The starting nanobody covered an acidic surface on a universal stress protein from Haloferacales, made up of the N-terminus, neighbouring strands and loops, and the end of a helix. All structures and outcomes here were model predictions, so experiments might show something different.

Target: MYDSILVPTDGSEGTAVALEHALDIAKTRDATVHALSVVDRRIRMAAGVEQREAVANSLHDRAIEAVEAVADAARDADVQATTAVRKGVPYRCILDYADEHDVDLVVMGTHGRTGRDKLASLGSVTERVVQNTNRPVLVVSI

Starting binder: DVQLQESGGGLVQAGGSLRLSCAASGSILSMRRVGWWRQAPGKEREFVARIKDGIDIKLADSVKGRFTISIDSAENTLALQMNRLKPEDTAVYYCFANRRREYWGQGTQVTVSS

This is the structural model for those sequences.
Amino acid sequence: MYDSILVPTDGSEGTAVALEHALDIAKTRDATVHALSVVDRRIRMAAGVEQREAVANSLHDRAIEAVEAVADAARDADVQATTAVRKGVPYRCILDYADEHDVDLVVMGTHGRTGRDKLASLGSVTERVVQNTNRPVLVVSI
Amino acid sequence: DVQLQESGGGLVQAGGSLRLSCAASGSILSMRRVGWWRQAPGKEREFVARIKDGIDIKLADSVKGRFTISIDSAENTLALQMNRLKPEDTAVYYCFANRRREYWGQGTQVTVSS
């Protein structure tokens, strides 16, 4: 059953919709929510050498804000939450975190920060997670 | 509401052994997950070992072959046997349990000197 729920978050509106579903499940189950934000290592590496430190700091700050927003929402719903920020390739970090913490459910949206084009059926991070885990994944259409 | 209390930490020479124990105020066997995490100074807390549903054991790669996790149902305790300890095993070790909520002990220091 569901005792531990992972919500990867990037602070986008799509993540907020997925979070609403995760919190409803967690409240009903009295489960713990894990908020995970990933600082995408590939975005930092794509920046020019001179800008890499500033880009990394900005991305880190946004990641912290994203997980703190989830923690605030969980607190308002009387749901226990744990937050984490990781650096790396987003889908890999999500899979590794889920394995490490032995989560029961991953809740994701169909698109995240970069998924504005509705012509794509599923964002690349969500697709990779679904394809590479045997854990239940709840995909929330945006 | 479950309270967890670790014991058995201390100072040990490299290559030595320690056995950690975790006493629980509620039934350990009623928990879906019980286990050990550790945190070295300046590092994030990291997974060490857990038992899921009383029988499914998982160990971190860094401790496989050296650490053993077990439940003593008669004493209602969770144990971590740590053999062939290395300086990099130095950390505060936390007992962990999960059923619906997550419960953590206060931690016990393990220091491995070279």
């Amino acid at each position: 059953m569901y005792d531990s729920i992972l919500v990867p978050t990037d602070g986008s509106e799509g993540t907020a919709v997925a979070l609403e579903h995760a919190l409803d499940i967690a409240k009903t189950r009295d489960a713990t929510v894990h908020a995970l934000s990933v600082v995408d290592r590939r975005i930092r590496m794509a920046a020019g050498v001179e800008q890499r430190e500033a880009v990394a700091n900005s991305l880190h700050d946004r990641a912290i804000e994203a997980v703190e927003a989830v923690a605030d929402a969980a607190r308002d719903a009387d749901v226990q939450a744990t937050t984490a920020v990781r650096k790396g390739v987003p889908y890999r970090c999500i899979l590794d975190y889920a394995d490490e913490h032995d989560v029961d459910l991953v809740v994701m949206g169909t698109h995240g920060r970069t998924g504005r084009d509705k012509l794509a059926s599923l964002g690349s991070v969500t697709e990779r997670v679904v394809q590479n885990t045997n854990r239940p994944v709840l995909v929330v259409s945006i | 509401d479950v309270q967890l209390q670790e014991s058995g930490g201390g100072l040990v020479q490299a290559g030595g052994s320690l056995r950690l124990s975790c006493a629980a105020s509620g039934s350990i066997l009623s928990m879906r997950r019980v286990g050990w995490w550790r945190q070295a100074p300046g590092k994030e807390r990291e997974f060490v070992a857990r038992i899921k549903d009383g029988i499914d054991i998982k160990l971190a790669d860094s401790v496989k072959g050296r650490f053993t996790i077990s439940i003593d149902s008669a004493e209602n305790t969770l144990a971590l046997q740590m053999n062939r300890l290395k300086p990099e095993d130095t950390a505060v070790y936390y007992c962990f349990a999960n059923r619906r909520r997550e419960y953590w002990g206060q931690g016990t220091q393990v220091t491995v000197s070279s």

Numbering is sequential along each chain, with no antibody scheme, and every replacement was in the binder.

## Arg101Ile

Arg101, in CDR3, formed a salt bridge with target Asp30. In the Arg101Ile mutant, predicted recognition of the target was far poorer. No reliable pose emerged, probably because isoleucine could not pair with the carboxylate.

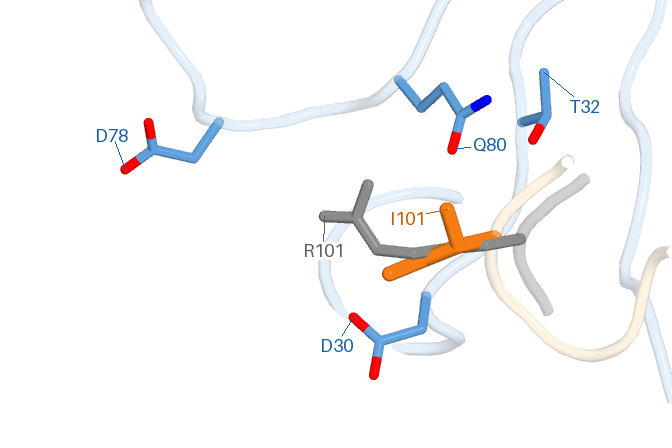
Arg101Ile beside target Asp30 and Gln80, with the old side chain gray, the new one orange and target residues blue. Dashes in these pictures mark polar contacts in a single prediction; the text counts only contacts that most of the models share.

## Arg100Tyr + Glu102Asn

Arg100 rested on target Asp30 and made backbone hydrogen bonds to Asp3 and Thr32, while Glu102 touched target Thr32, His34 and Gln80. Predicted binding strength fell far below the running best. The pose was uncertain, and either replacement could have been responsible.

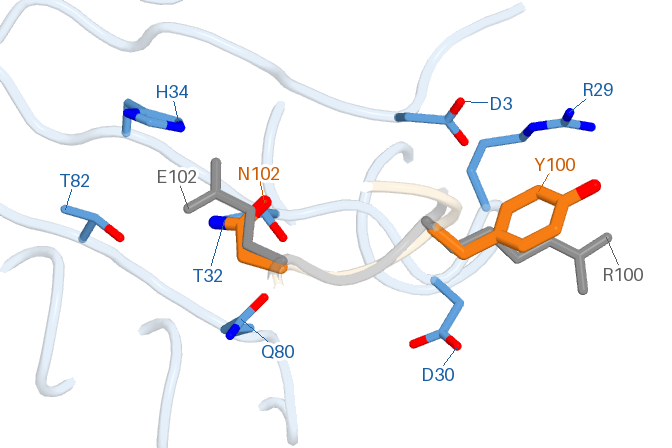
Arg100Tyr + Glu102Asn overlaid on the earlier pose, near target Asp30, Thr32 and His34.

## Gly54Asn + Arg100Gly

Gly54, in CDR2, had no lasting contact, while Arg100 lay against target Asp3, Asp30 and Thr32. With both replacements, the binder was expected to outbind the running best, and they were carried forward.

Asn54 made no steady contact either. Gly100 kept the backbone hydrogen bonds, and Arg101 gained one to the target's Asp30 backbone. Glycine may have let CDR3 settle closer, though this mutant did not isolate its effect.

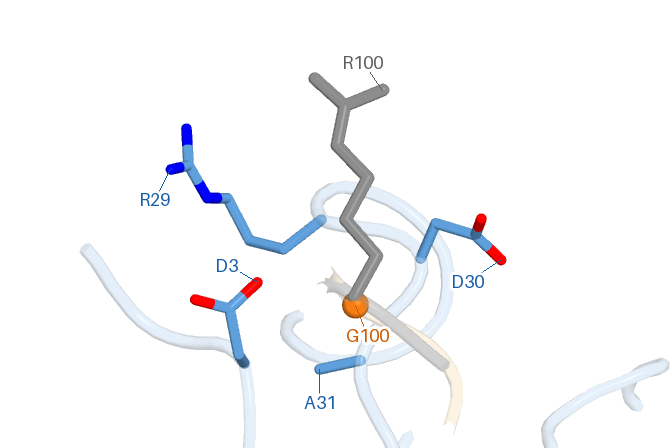
Arg100Gly near target Asp3, Arg29 and Asp30.

## Asn98Gln

Asn98, in CDR3, only grazed target Asp3. Modelled recognition was far better in this mutant, which became the running best.

Gln98 packed against target Asp3 and hydrogen-bonded to its backbone and to Ser4. Binder Arg32 also settled against Asp3, although Lys52 lost its salt bridge to target Asp102. One extra methylene apparently brought the amide within reach of its partners.

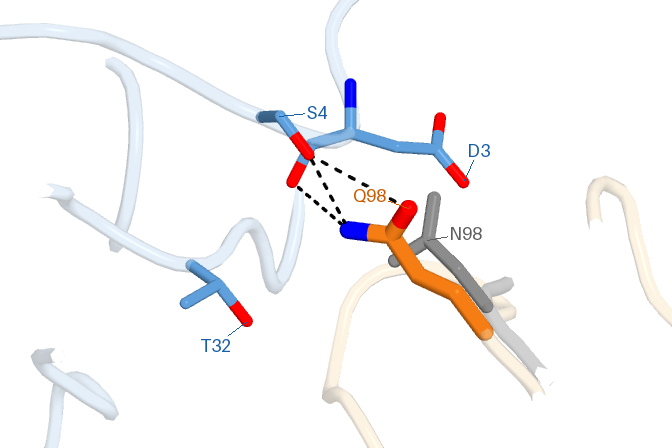
Asn98Gln near target Asp3, Ser4 and Thr32.

## Arg50Lys + Arg101Glu

Arg50, in CDR2, paired with target Asp102, and Arg101 with target Asp30. Computed binding strength was much lower than for the running best.

Lys50 preserved its salt bridge. Glu101 kept the backbone bond and touched target Gln80, but lost the ion pair. An acid facing Asp30 was the likelier culprit, although binder Lys58 also lost its hydrogen bond to target Asp99.

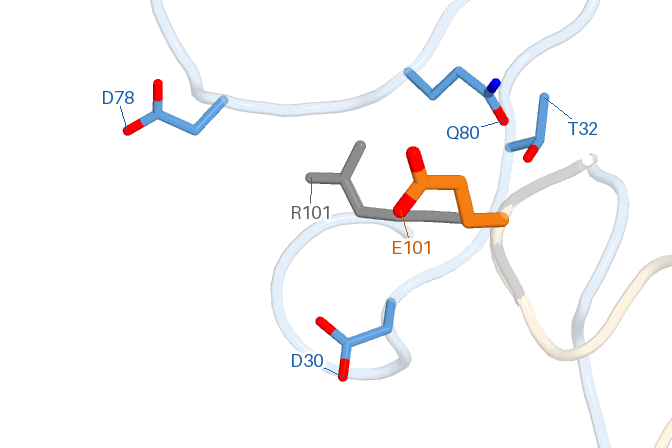
Arg101Glu near target Asp30, Asp78 and Gln80.

## Arg32Glu + Arg101Ser

Arg32, in CDR1, formed salt bridges with target Asp3 and Asp104 and bonded to the Met1 backbone. Arg101 held target Asp30. With this pair, the binder was predicted to underperform the running best badly. No dependable pose was found, plausibly because both positive charges had gone and a glutamate now faced aspartates.

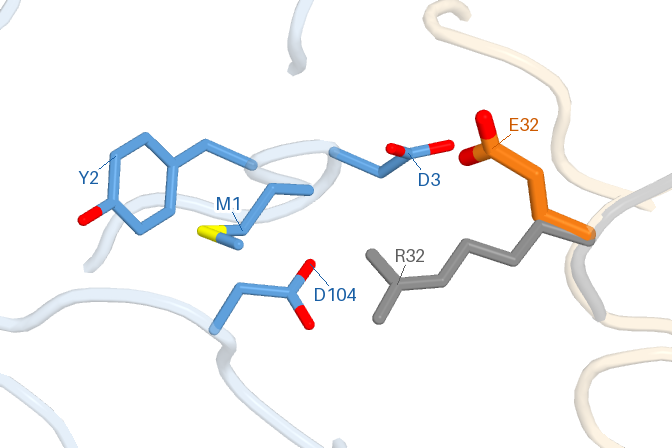
Arg32Glu overlaid on the earlier pose, near target Met1, Asp3 and Asp104.

## Lys52His + Gln98Leu

Lys52, in CDR2, brushed target Asp102, and Gln98 bonded to target Asp3 and Ser4. Predicted recognition was much poorer.

His52 had no stable contact. Leu98 still packed against Asp3 but could make neither hydrogen bond, and Arg101 lost its backbone bond to target Asp30. Losing the amide probably outweighed the hydrogen bonds gained elsewhere.

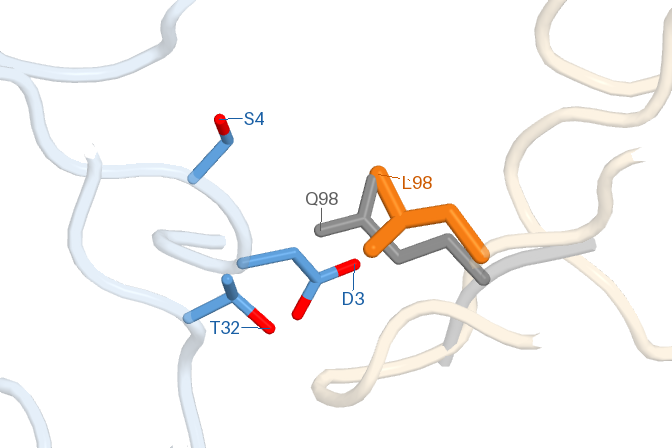
Gln98Leu near target Asp3, Ser4 and Thr32.

## Asp53Asn + Gly100Arg

Asp53, in CDR2, had no persistent contact, while Gly100's backbone bonded to target Asp3 and Thr32. Modelled binding strength dropped far below the running best.

Asn53 stayed off the interface. Arg100 leaned on target Asp30 without glycine's backbone bonds, and binder Arg32 and Arg33 lost some of their polar contacts. The long side chain may have shifted the binder.

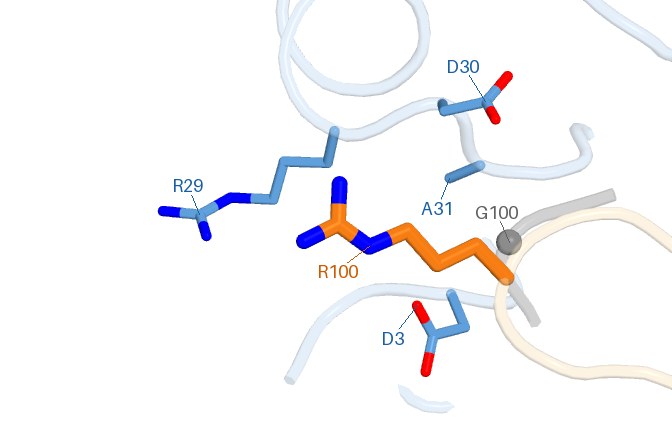
Gly100Arg near target Asp3, Arg29 and Asp30.

## Gly100Tyr

Gly100 held target Asp3 and Thr32 through its backbone alone. With tyrosine there, the binder was expected to trail the running best by a wide margin. It could not be placed confidently, suggesting that the ring obstructed the loop's close approach.

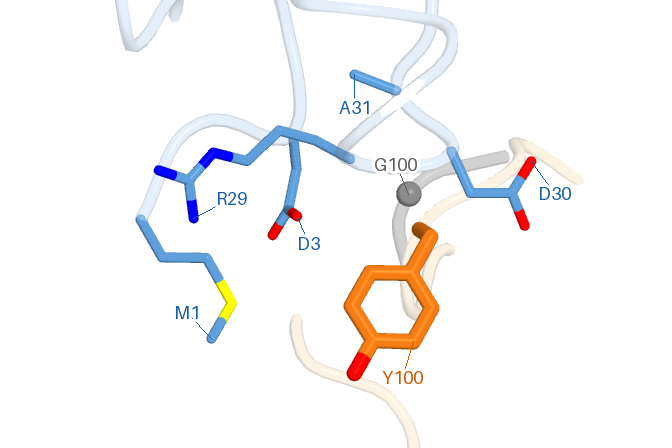
Gly100Tyr near target Met1, Asp3 and Asp30.

## Arg50Glu

Arg50 formed a salt bridge with target Asp102. Computed recognition was far poorer in this mutant. No convincing pose remained, most likely because attraction to Asp102 had turned into repulsion.

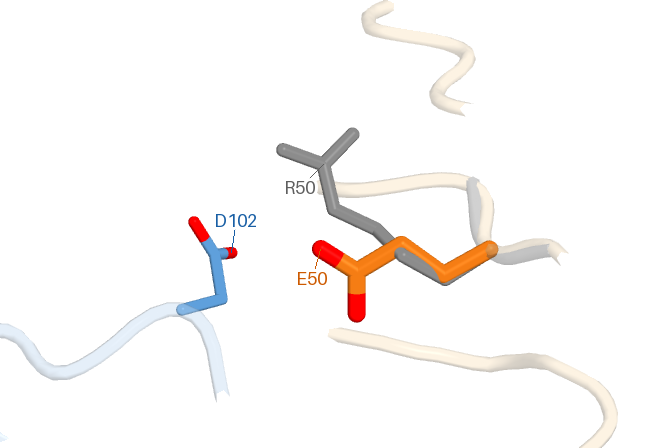
Arg50Glu overlaid on the earlier pose, beside target Asp102.

## Gln98Phe + Glu102Gln

Gln98 hydrogen-bonded to target Asp3 and Ser4, and Glu102 to target His34 and Gln80. Predicted binding strength was far below the running best, and the pose was unreliable. Phenylalanine could not supply the amide's bonds, but the loss of Glu102's charge may also have mattered.

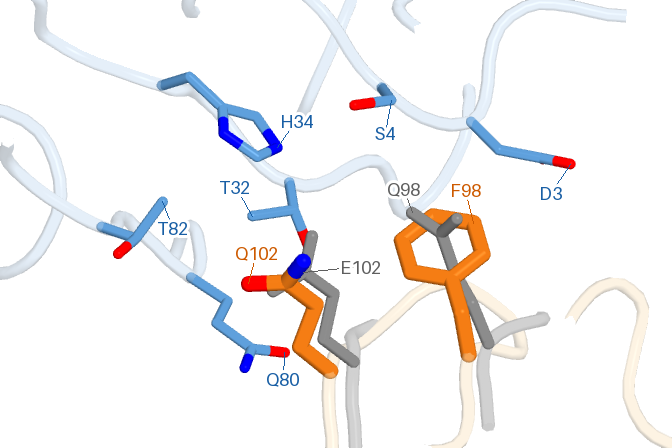
Gln98Phe + Glu102Gln near target Asp3, Ser4 and His34.

## Gly100Arg

Gly100, backbone-bonded to target Asp3 and Thr32, was this time replaced with arginine alone. The binder was predicted to fall far short of the running best.

Arg100 gained a salt bridge to target Asp3 and a bond to the Arg29 backbone, but sat near Arg29's positive charge and lost glycine's backbone bonds. Binder Arg32 and Gln98 also stopped packing against Asp3. This supported glycine as the useful half of Gly54Asn + Arg100Gly.

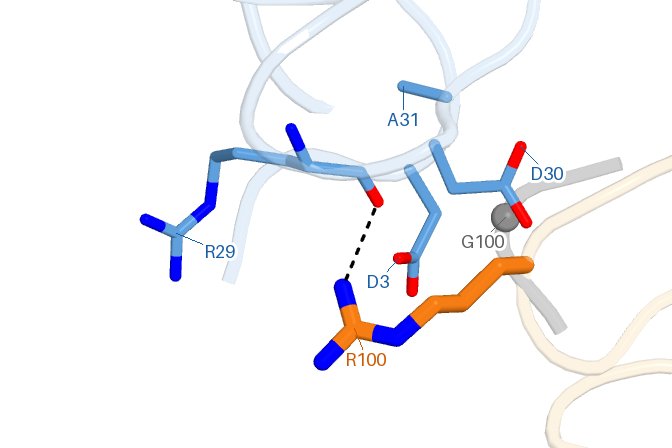
Gly100Arg near target Asp3, Arg29 and Ala31.

## Lys52Ala + Gln98Arg

Lys52 lightly touched target Asp102, while Gln98 engaged target Asp3 and Ser4. Modelled recognition was poorer.

Ala52 remained marginal. Arg98 packed against target Ser4, paired with Asp104 and bonded to the His101 and Asp102 backbones, but gave up glutamine's hydrogen bonds. Binder Arg33 and Arg101 also lost bonds to the target backbone, so the new contacts probably compensated only partly.

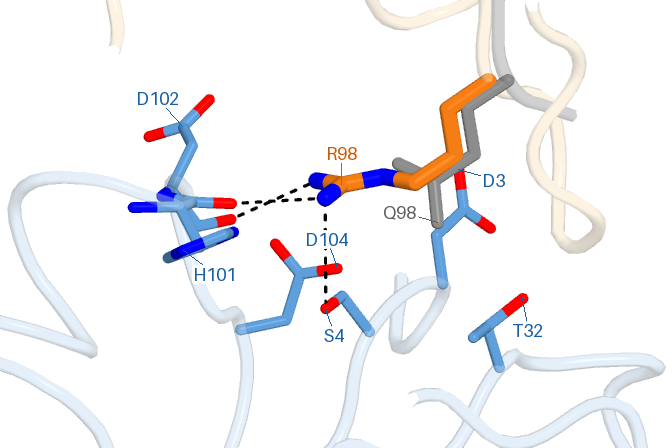
Gln98Arg near target Ser4, His101, Asp102 and Asp104.

## Arg50Asp + Gly100Thr

Arg50 paired with target Asp102, and Gly100 lay against target Asp3 and Thr32. Expected binding strength was much lower than for the running best, with no trustworthy pose. Charge repulsion at 50, a branched side chain at 100, or both could have caused this.

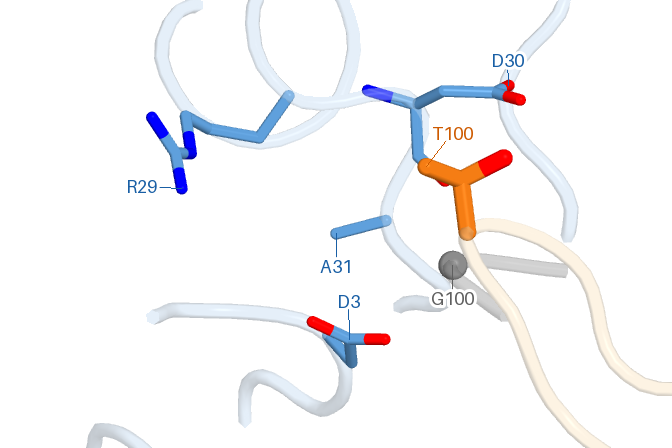
Gly100Thr overlaid on the earlier pose, near target Asp3, Arg29 and Asp30.

## Gln98His + Arg99Asn

Gln98 bonded to target Asp3 and Ser4, whereas its neighbour Arg99 only skimmed Asp3. With these replacements, the binder was predicted to lag far behind the running best. The pose was unresolved. Histidine perhaps could not reproduce glutamine's geometry, though Asn99 may have contributed.

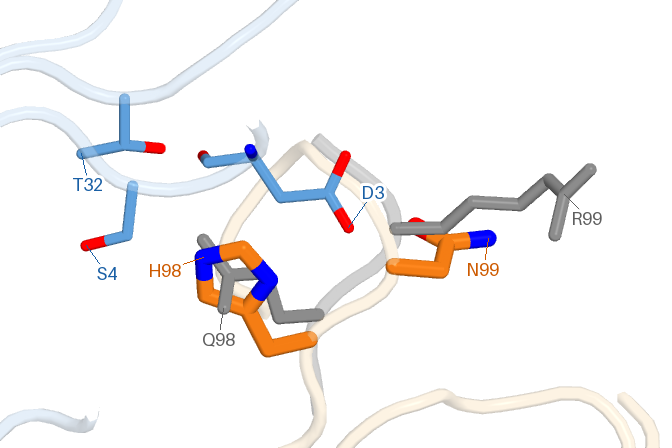
Gln98His + Arg99Asn near target Asp3, Ser4 and Thr32.

## Lys58His + Arg99Trp

Lys58, in CDR2, bonded to the target's Asp99 backbone but sat near the like-charged target Arg135. Arg99 hardly touched target Asp3. Predicted recognition was better, and both replacements were kept.

His58 made no steady contact, and Trp99 remained peripheral. Binder Arg50 traded its salt bridge for packing against target Asp102 and a bond to the Glu100 backbone. Relief of repulsion from Arg135 may have helped, but the contacts did not clearly explain the gain.

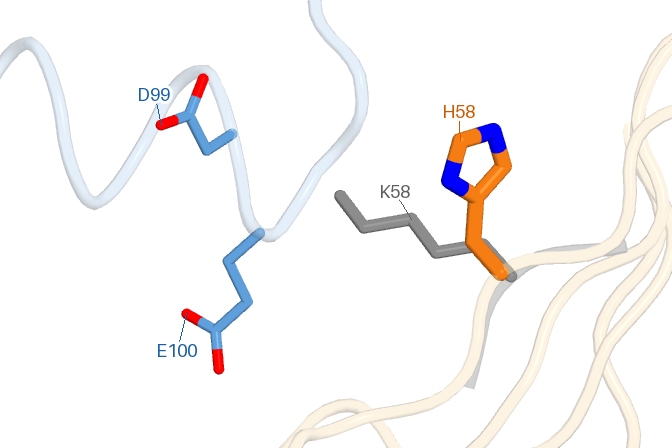
Lys58His near target Asp99 and Glu100.

## The overall best and its lessons

The best design carried Gly54Asn + Lys58His + Asn98Gln + Arg99Trp + Arg100Gly. It had a confident pose and was predicted to bind far better than the start.

Final binder: DVQLQESGGGLVQAGGSLRLSCAASGSILSMRRVGWWRQAPGKEREFVARIKDNIDIHLADSVKGRFTISIDSAENTLALQMNRLKPEDTAVYYCFAQWGREYWGQGTQVTVSS

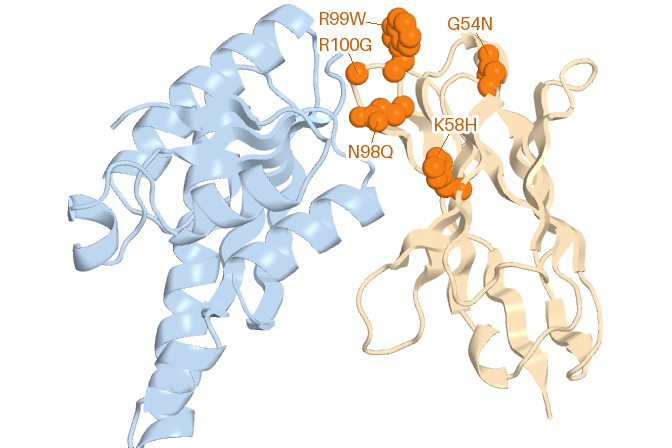
The final complex, with the target pale blue, the binder pale orange and side chains that differ from the start as orange spheres.

The predictions favored basic binder residues facing the target's aspartates: Arg32 and Arg33 at Asp3, Asp102 and Asp104, Arg50 and Lys52 around Asp102, and Arg101 near Asp30. Binder Trp37 and Phe47 packed against the target helix at Glu100, and Glu44 paired with target Arg86, though these were never varied.

In CDR3, the predictions favored precise hydrogen bonding: glutamine at 98 to reach target Asp3 and Ser4, and glycine at 100 to bring the backbone to Asp3 and Thr32. Glu102 held target His34, but was never tested alone. The things to avoid were acids at 32, 50 or 101, hydrophobic residues at 98 or 101, and bulk at 100, even when it brought a new salt bridge.